Designing a minibinder against flagellin

Our target is flagellin from Bacillota, with this sequence: MRINHNIQALNAYRNLNQTMNDTSKSLEKLSSGLRINRAADDAAGLAISEKMRSQIRGLEMAERNALDGISLIQTAEGALASTHDILQRMRELAVQSSNGTLEPEDREAIQAEADALTEEIDRIAETTQFNNKVLMDGTAASGFLFQIGANQGEDITLTLENMDAGSLGISGLALDSATPSGAITTIDTAIERVSEQRSKLGAFQNRLEHTVTNLQSANENLTAAESRIRDLDMAKEMSQFTRNNILNQAGQAMLAQANQLPQGILQLLQ

The minibinder we start from is: MEEMIRRLERLIAEADRLLAEAIEITEENAERGDIFGEARATMIYVKIVEAKIKFEKLKEQAEALKAELERHHHQ

Predicted complex (target, then binder):
């Protein structure tokens, strides 16, 4: 079992390394292509019109998907900000409850508020949703896949952890001044987990926002360039069609004139 | 594993630098009316975005594999 697990890990590492090296070589080719493009002013016989149309449609889809991802993240971030504020309030209650001068009635009031806050954290985790999918109840741990490129494998997966009170370790938390490593440490751990999730979402959102900007710029430039190339081709074909029509009309008129003359007269004109 | 993750971070940073350069070249070609140069630079830009997405996916996979190996090492 341990030997088979090591072999599986070695194969996974080899596959990741090979894919990284292949993609790195592609990036080097793209870097070289940029340098050649900057120095060149020719149209090197590239038939890019069909590739441009395919990319325009792919970019439009990728942009919509990236914008959907941003909306999902903003929904999750808003809920996590609320959970974070609730945990900060619970921490205040835990500090207050650690004071040995509290009477039993005060501890009961503090516990009742902490219990209500715990219920609110559970409510946020159970009800926060995007497109009828609950985001933070553990069902999204496998991830949301966002196709943000035109081709297979050009996607991003966002995983969302369960953020209910049980998963954060604060369900049923008793605020007891007799436990020195107790409630405050438990709440601090929960705050750190929420903060880590928020940081992950912020980084993911920044990536998507930059991707959207890049896709929008590319789509606008590519659409404009494709339109100019298409209009040039259309003008060229219309010119050829018009010229051929004029030549055919002249040829028909010349043939009609020749047919009106007797054949003997045509020989004299030769 | 750490070396692979660090290499991927460097590749992502390089992709970001090249994206900025591709924007500059696209704008230069557009200003001088080089329609085919503009289209070529934009197509390269799109492909760099796609490469960046792949590097980020690989980084997530490498981090997951590192975490899995660390759990088994502590057993």
């Amino acid at each position: 079992m341990r030997i088979n697990h090591n072999i599986q890990a070695l194969n996974a590492y080899r596959n990741l390394n090979q894919t990284m090296n292949d993609t790195s070589k592609s990036l080097e080719k793209l870097s070289s292509g940029l340098r050649i493009n900057r120095a060149a002013d020719d149209a090197a016989g590239l038939a890019i019109s069909e590739k441009m149309r395919s990319q325009i449609r792919g970019l439009e889809m990728a942009e919509r998907n990236a914008l959907d991802g941003i909306s999902l993240i903003q929904t999750a971030e808003g809920a996590l900000a609320s959970t974070h504020d609730i945990l900060q309030r619970m921490r205040e209650l835990a500090v207050q409850s650690s004071n040995g001068t509290l009477e039993p009635e005060d501890r009961e009031a503090i516990q009742a508020e902490a219990d209500a806050l715990t219920e609110e954290i559970d409510r946020i985790a159970e009800t926060t949703q995007f497109n009828n999918k609950v985001l933070m109840d553990g069902t999204a741990a496998s991830g949301f896949l966002f196709q943000i490129g035109a081709n297979q494998g050009e996607d991003i997966t966002l995983t969302l952890e369960n953020m209910d009170a049980g998963s954060l370790g604060i369900s049923g938390l008793a605020l007891d001044s007799a436990t020195p490593s107790g409630a405050i440490t438990t709440i601090d751990t929960a705050i750190e987990r929420v903060s880590e999730q928020r940081s992950k979402l912020g980084a993911f959102q920044n990536r998507l926002e930059h991707t959207v900007t890049n896709l929008q710029s590319a789509n606008e430039n590519l659409t404009a360039a494709e339109s100019r190339i298409r209009d040039l081709d259309m003008a060229k074909e219309m010119s050829q069609f018009t010229r051929n029509n004029i030549l055919n009309q002249a040829g028909q008129a010349m043939l009609a004139q020749a047919n009106q003359l007797p054949q003997g007269i045509l020989q004299l004109l030769q | 594993m750490e070396e692979m993750i660090r290499r991927l971070e460097r590749l992502i940073a390089e992709a970001d630098r090249l994206l900025a350069e591709a924007i500059e070249i696209t704008e230069e070609n557009a200003e001088r009316g080089d329609i085919f140069g503009e289209a070529r630079a934009t197509m390269i830009y799109v492909k760099i975005v796609e490469a960046k997405i792949k590097f980020e996916k690989l980084k997530e996979q490498a981090e997951a594999l590192k975490a899995e190996l660390e759990r088994h090492h502590h057993q």

Every structure and binding outcome here comes from a computational prediction, and none has been measured.

We begin with A51V/E68G, two mutations in the binder's second helix that together are predicted to be harmless but no help. A51 only grazes the target's T23 and L27, and the larger valine settles against both. E68 has a faint contact with the target's H5, which glycine gives up. The closer fit at position 51 brings no net gain in this pairing, so the starting sequence remains our working design, the one each new candidate is built from and compared with.

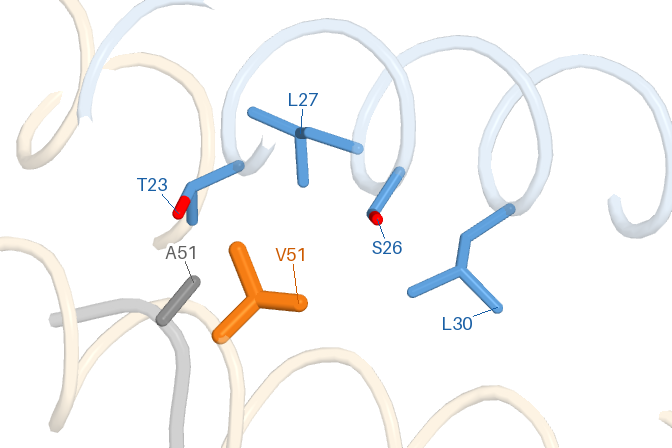
A51V beside the target's T23, S26, L27 and L30, with the old side chain in gray, the new one in orange and target residues in blue. Here and below, any dashes link polar atoms that lie close in one sampled model; a bond that most other predictions lack is treated as absent in the text.

E14K, in the first helix, is computed to be neutral. Glutamate rests against the target's L27, and lysine keeps that contact while adding a salt bridge to the target's E28. A new ion pair may gain little when both partners are already comfortable in water. We keep E14.

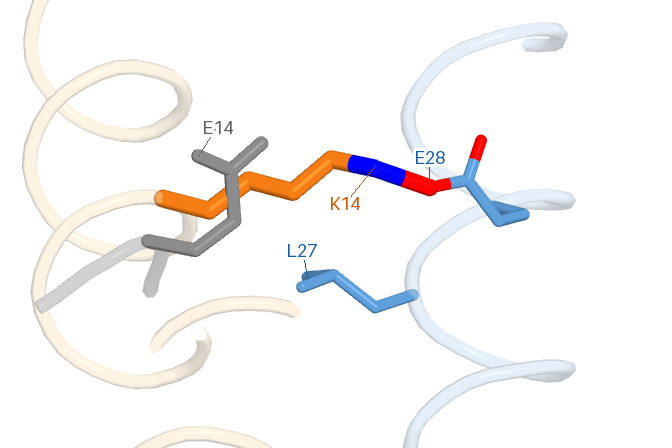
E14K with the target's L27 and E28.

The next candidate, M43E/E60K, changes two charges on the second helix and is expected to bind about as well as the working design. M43 lies against the target's K51 and E60 pairs with its R207, whereas neither replacement finds a lasting partner. The binder also shifts, and its V49 leaves the target's N214. The contacts don't explain why these losses cost so little. Neither mutation is kept.

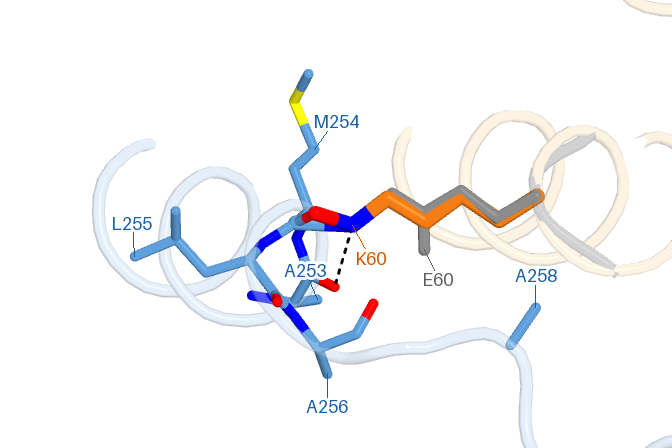
E60K, with the old binder laid onto the new pose and the target's A253, M254, L255, A256 and A258 drawn.

Shortening an acidic side chain in the first helix, with E21D, is predicted to be harmless. Glutamate just reaches the target's R38, and aspartate makes no consistent contact at all. There is probably little to lose here, and with nothing gained, E21 stays.

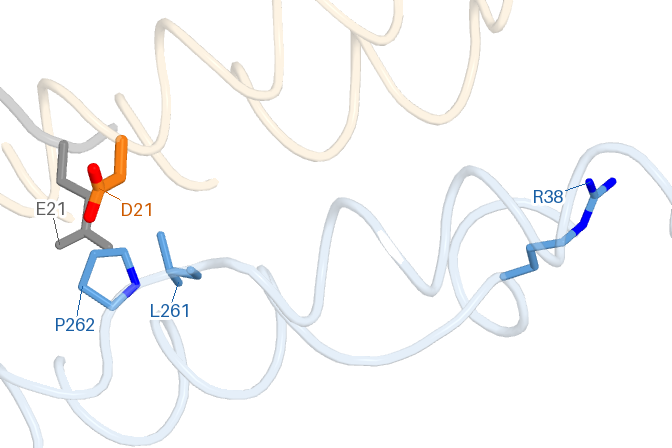
E21D with the target's R38, L261 and P262.

R7K, near the start of the first helix, is expected neither to help nor to hurt. Arginine leans on the target's M20 and forms a hydrogen bond with its N21. Lysine keeps only the M20 contact, which suggests that the hydrogen bond contributes little. The working design is unchanged.

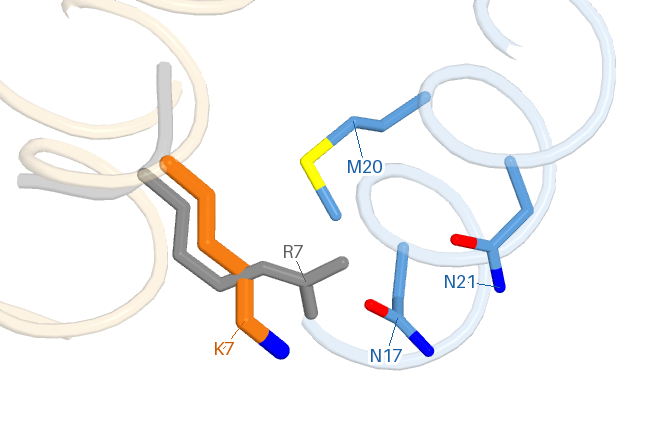
R7K near the target's N17, M20 and N21.

Now take E56Y, in the second helix, which is predicted to strengthen binding. Glutamate lies along the target's R207 and forms a salt bridge with it. Tyrosine gives up the charge pairing but stays against the arginine. Nearby, the binder's K52 gains a hydrogen bond to the target's N214, and the binder's I53 meets the target's T211. An aromatic ring offers arginine a broad face to lie on, and it may also seat this stretch of helix better. Y56 joins the working design.

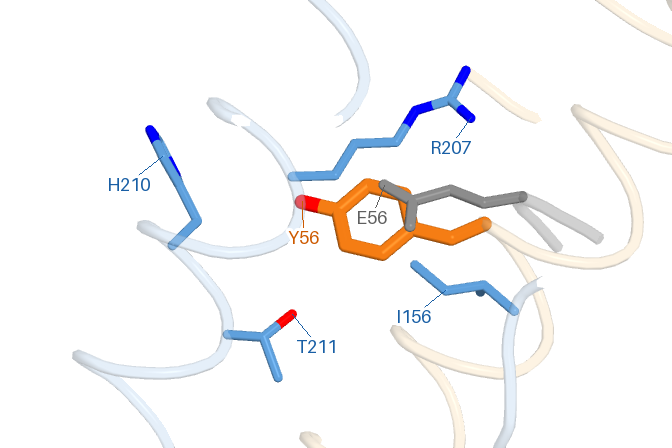
E56Y among the target's I156, R207, H210 and T211.

On the same helix, E50H/K66R is computed to be favorable. E50 forms a hydrogen bond with the target's N151, but it also sits against the target's E154, putting two negative charges together. Histidine makes hydrogen bonds to E154 and the backbone of A150, and nestles against G149, A150 and E154 in this target loop. Position 66 has no regular partner as either lysine or arginine, and the binder's F36 loses a contact with the target's D42. Trading repulsion for hydrogen bonds is the likelier explanation, though the two mutations aren't separated. We carry both forward.

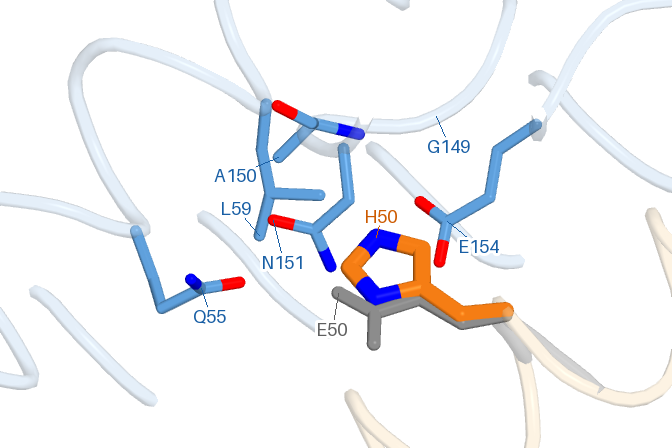
E50H with the target's G149, A150, N151 and E154.

Y56E puts the original glutamate back and is expected to give a much weaker binder. Where tyrosine rests firmly on the target's R207, glutamate now only brushes R207 and T211, without recovering its salt bridge. The hydrogen bonds from the binder's K52 to the target's N214 and from the binder's H50 to the target's A150 backbone both disappear. This supports the idea that the ring helps hold its neighbors in place. Y56 stays.

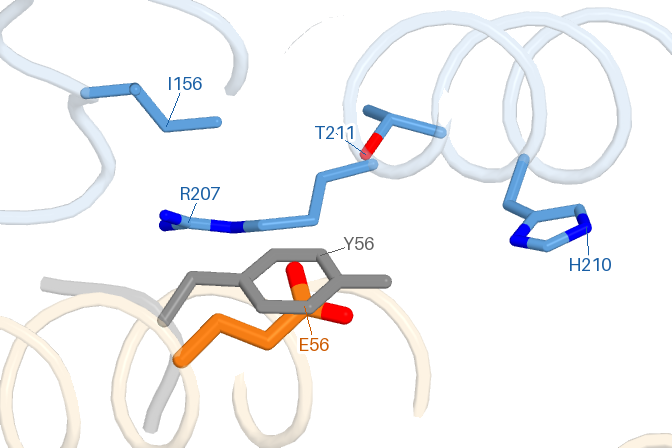
Y56E among the target's I156, R207, H210 and T211.

A39G/I53F, again in the second helix, is predicted to be very harmful. In the working design, A39 touches the target's M52, and I53 fits among its I148, E154 and T211. The candidate can't be placed reliably on the target, so we have no new contacts to read. Glycine may loosen the helix, or phenylalanine may be too bulky for the site, and we can't tell which. We drop both.

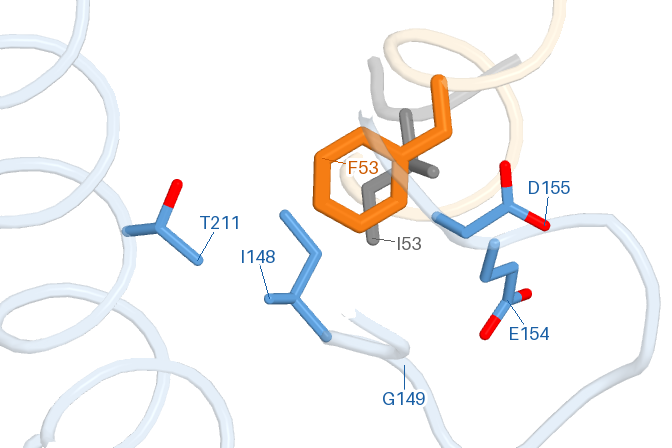
I53F with the target's I148, G149, E154, D155 and T211.

With F36Y/Y45H, we change two rings in the first half of the second helix, and the result is expected to be a stronger binder. F36 contacts the target's A40, G45 and L232, and tyrosine keeps the latter two while exchanging A40 for D42. At position 45, histidine stays against the target's S217 and A218 but lacks tyrosine's hydrogen bond to N214. Elsewhere, the binder's T26 reaches the target's N221, while the binder's M43 leaves the target's K51 and L222. A hydroxyl may suit the partly polar surroundings of position 36, and a smaller ring at 45 may fit more easily, but neither can take the credit alone. Both enter the working design.

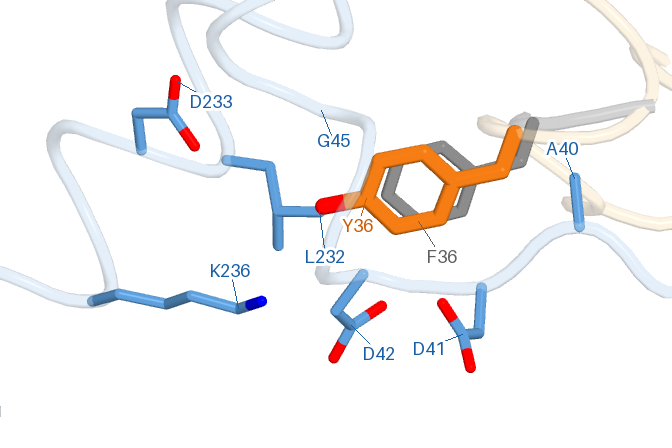
F36Y near the target's A40, D42, G45 and L232.

The candidate I35L/H50E is computed to be strongly unfavorable. At the start of the second helix, I35 lies against the target's R228 and I229, and leucine keeps R228 but trades I229 for L232. Glutamate at 50 loses histidine's hydrogen bonds to the target's A150, N151 and E154, and once more brings a negative charge up to E154. The binder's K52 also lets go of the target's N214. Renewed repulsion fits what we saw earlier, although the leucine may share the blame. We keep I35 and H50.

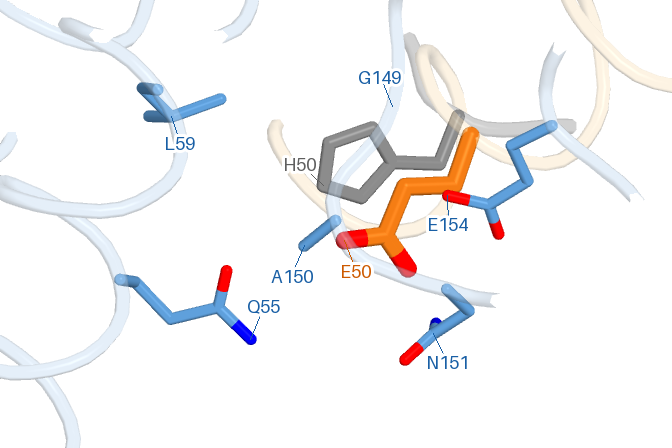
H50E with the target's G149, A150, N151 and E154.

L8I/I35A, one mutation in each helix, is predicted to weaken binding greatly. Position 8 touches the target's M20 as either leucine or isoleucine. Alanine at 35, however, loses the close fit against the target's R228 and I229 and only skims I229 and L232. New contacts elsewhere, including the binder's Y36 with the target's I229, don't compensate. Lost hydrophobic surface at 35 is a plausible cause, but isoleucine's branching could also disturb the first helix. Neither mutation goes forward.

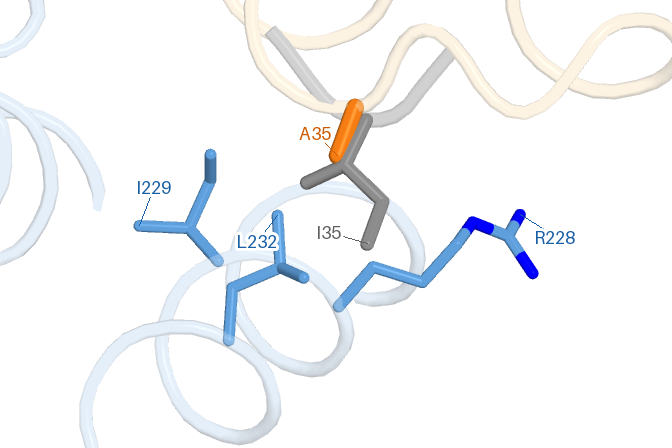
I35A beside the target's R228, I229 and L232.

Toward the far end of the second helix, E63R is expected to hurt badly. E63 forms a salt bridge with the target's R207, and arginine finds no steady partner in its place. Other contacts go too, including the hydrogen bond between the binder's K52 and the target's N214. The reversal probably turns attraction to R207 into repulsion and unsettles the helix. E63 remains.

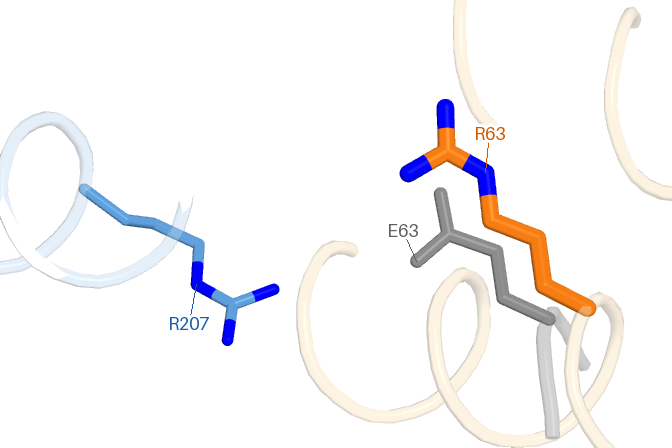
E63R with the target's R207.

L8Y/L19Q replaces two leucines in the first helix and is computed to be highly unfavorable. L8 rests on the target's M20, while L19 has only a glancing contact with its N214. No trustworthy arrangement of the complex emerges for this candidate, so contacts can't explain the result. Tyrosine might crowd its site, or glutamine might disturb the packing between the binder's own helices. We retain both leucines.

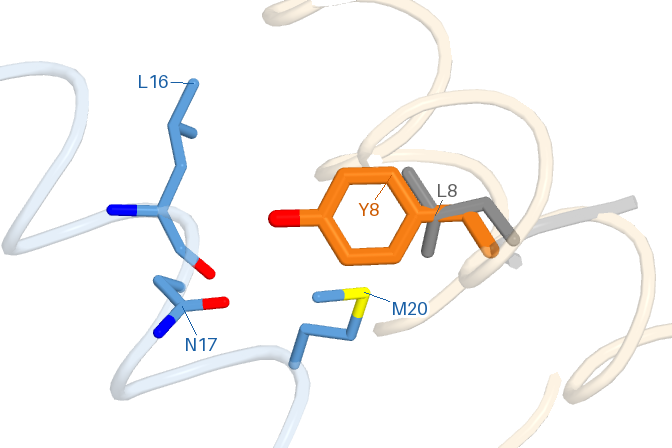
L8Y, with the candidate laid onto the earlier design's pose, beside the target's L16, N17 and M20.

At one of those positions, L8M alone is predicted to be harmless. Methionine lies against the target's M20 just as leucine does. Farther away, the binder's K57 gains a hydrogen bond to the backbone of the target's G153, and the binder's L58 loses touch with the target's L16. Position 8 seems to accept a flexible hydrophobic side chain of similar size, but there is no advantage, and L8 stays.

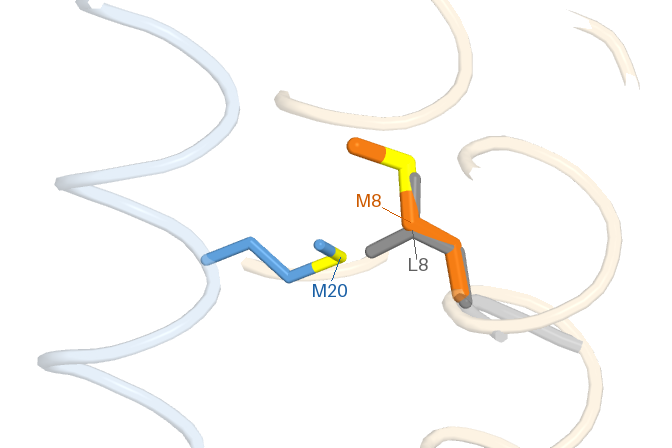
L8M next to the target's M20.

E38K reverses a charge early in the second helix and is predicted to weaken binding sharply. Glutamate sits against the target's A225 and R228 and forms a salt bridge with the arginine. Lysine leaves both and touches the target's N221 instead, while the binder's E21, T26 and H45 lose their respective contacts with the target's L34, N221 and S217. Repulsion from R228 likely pushes the lysine aside and disturbs the surrounding fit. We hold on to E38.

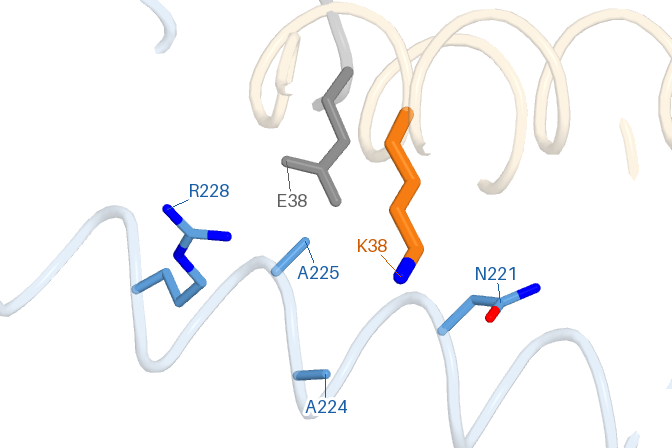
E38K among the target's N221, A224, A225 and R228.

One turn along that helix, T42A is predicted to be helpful. Threonine and alanine both contact the target's N221 and L222, so the visible differences lie elsewhere. The binder's M43 regains the target's L222, and the binder's H45 and K57 form hydrogen bonds to the target's N221 and G153 backbone, respectively. Alanine is smaller than threonine and better suited to a helix, which may let its neighbors settle closer to the target. A42 is kept.

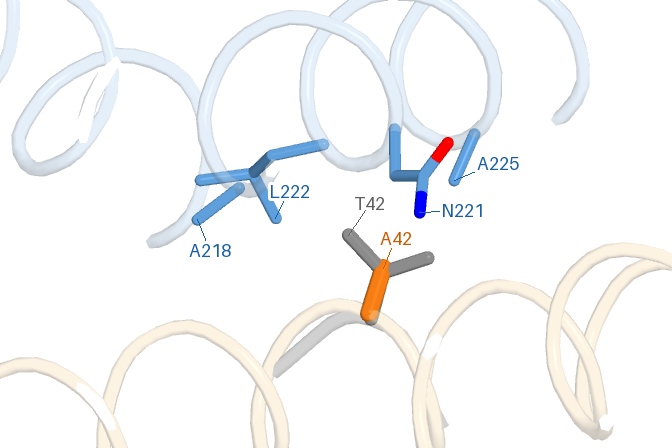
T42A with the target's A218, N221, L222 and A225.

That makes F36Y/T42A/Y45H/E50H/E56Y/K66R the best design overall. It is expected to be a much stronger binder than the starting design, and its interface is predicted with confidence. Its sequence is: MEEMIRRLERLIAEADRLLAEAIEITEENAERGDIYGEARAAMIHVKIVHAKIKFYKLKEQAEALRAELERHHHQ

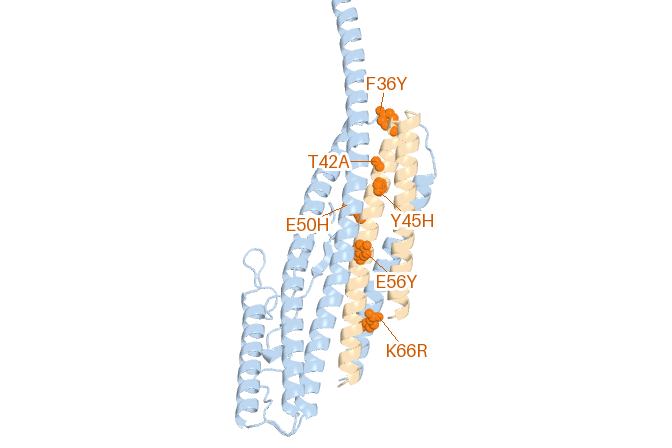
The whole final complex, with the target in pale blue, the binder in pale orange and the side chains that differ from the start as orange spheres.

So what does this flagellin want from a binder? The predictions favor a long helical pair with an extended hydrophobic face. On the first helix, M4, L8, L11 and L18 follow the target from Y13 to S31, with leucine or methionine serving equally at position 8. The second helix holds all the retained mutations. There, the clearest preferences come from single mutations: tyrosine over glutamate at 56, against the target's R207; a small alanine at 42, against its N221 and L222; and acidic side chains at 38 and 63, paired with its R228 and R207.

With less certainty, because the evidence comes from paired mutations, the predictions favor histidine at 50 to hydrogen-bond with the target's loop from A150 to E154, tyrosine at 36 together with histidine at 45, and keeping the binder's nonpolar I35, A39 and I53. They argue against positive charges at 38 and 63, and probably against an acid facing the target's E154. They also give no automatic reward for an extra salt bridge, as position 14 shows. The changes they favor tend to be those that also bring other binder residues into contact with the target.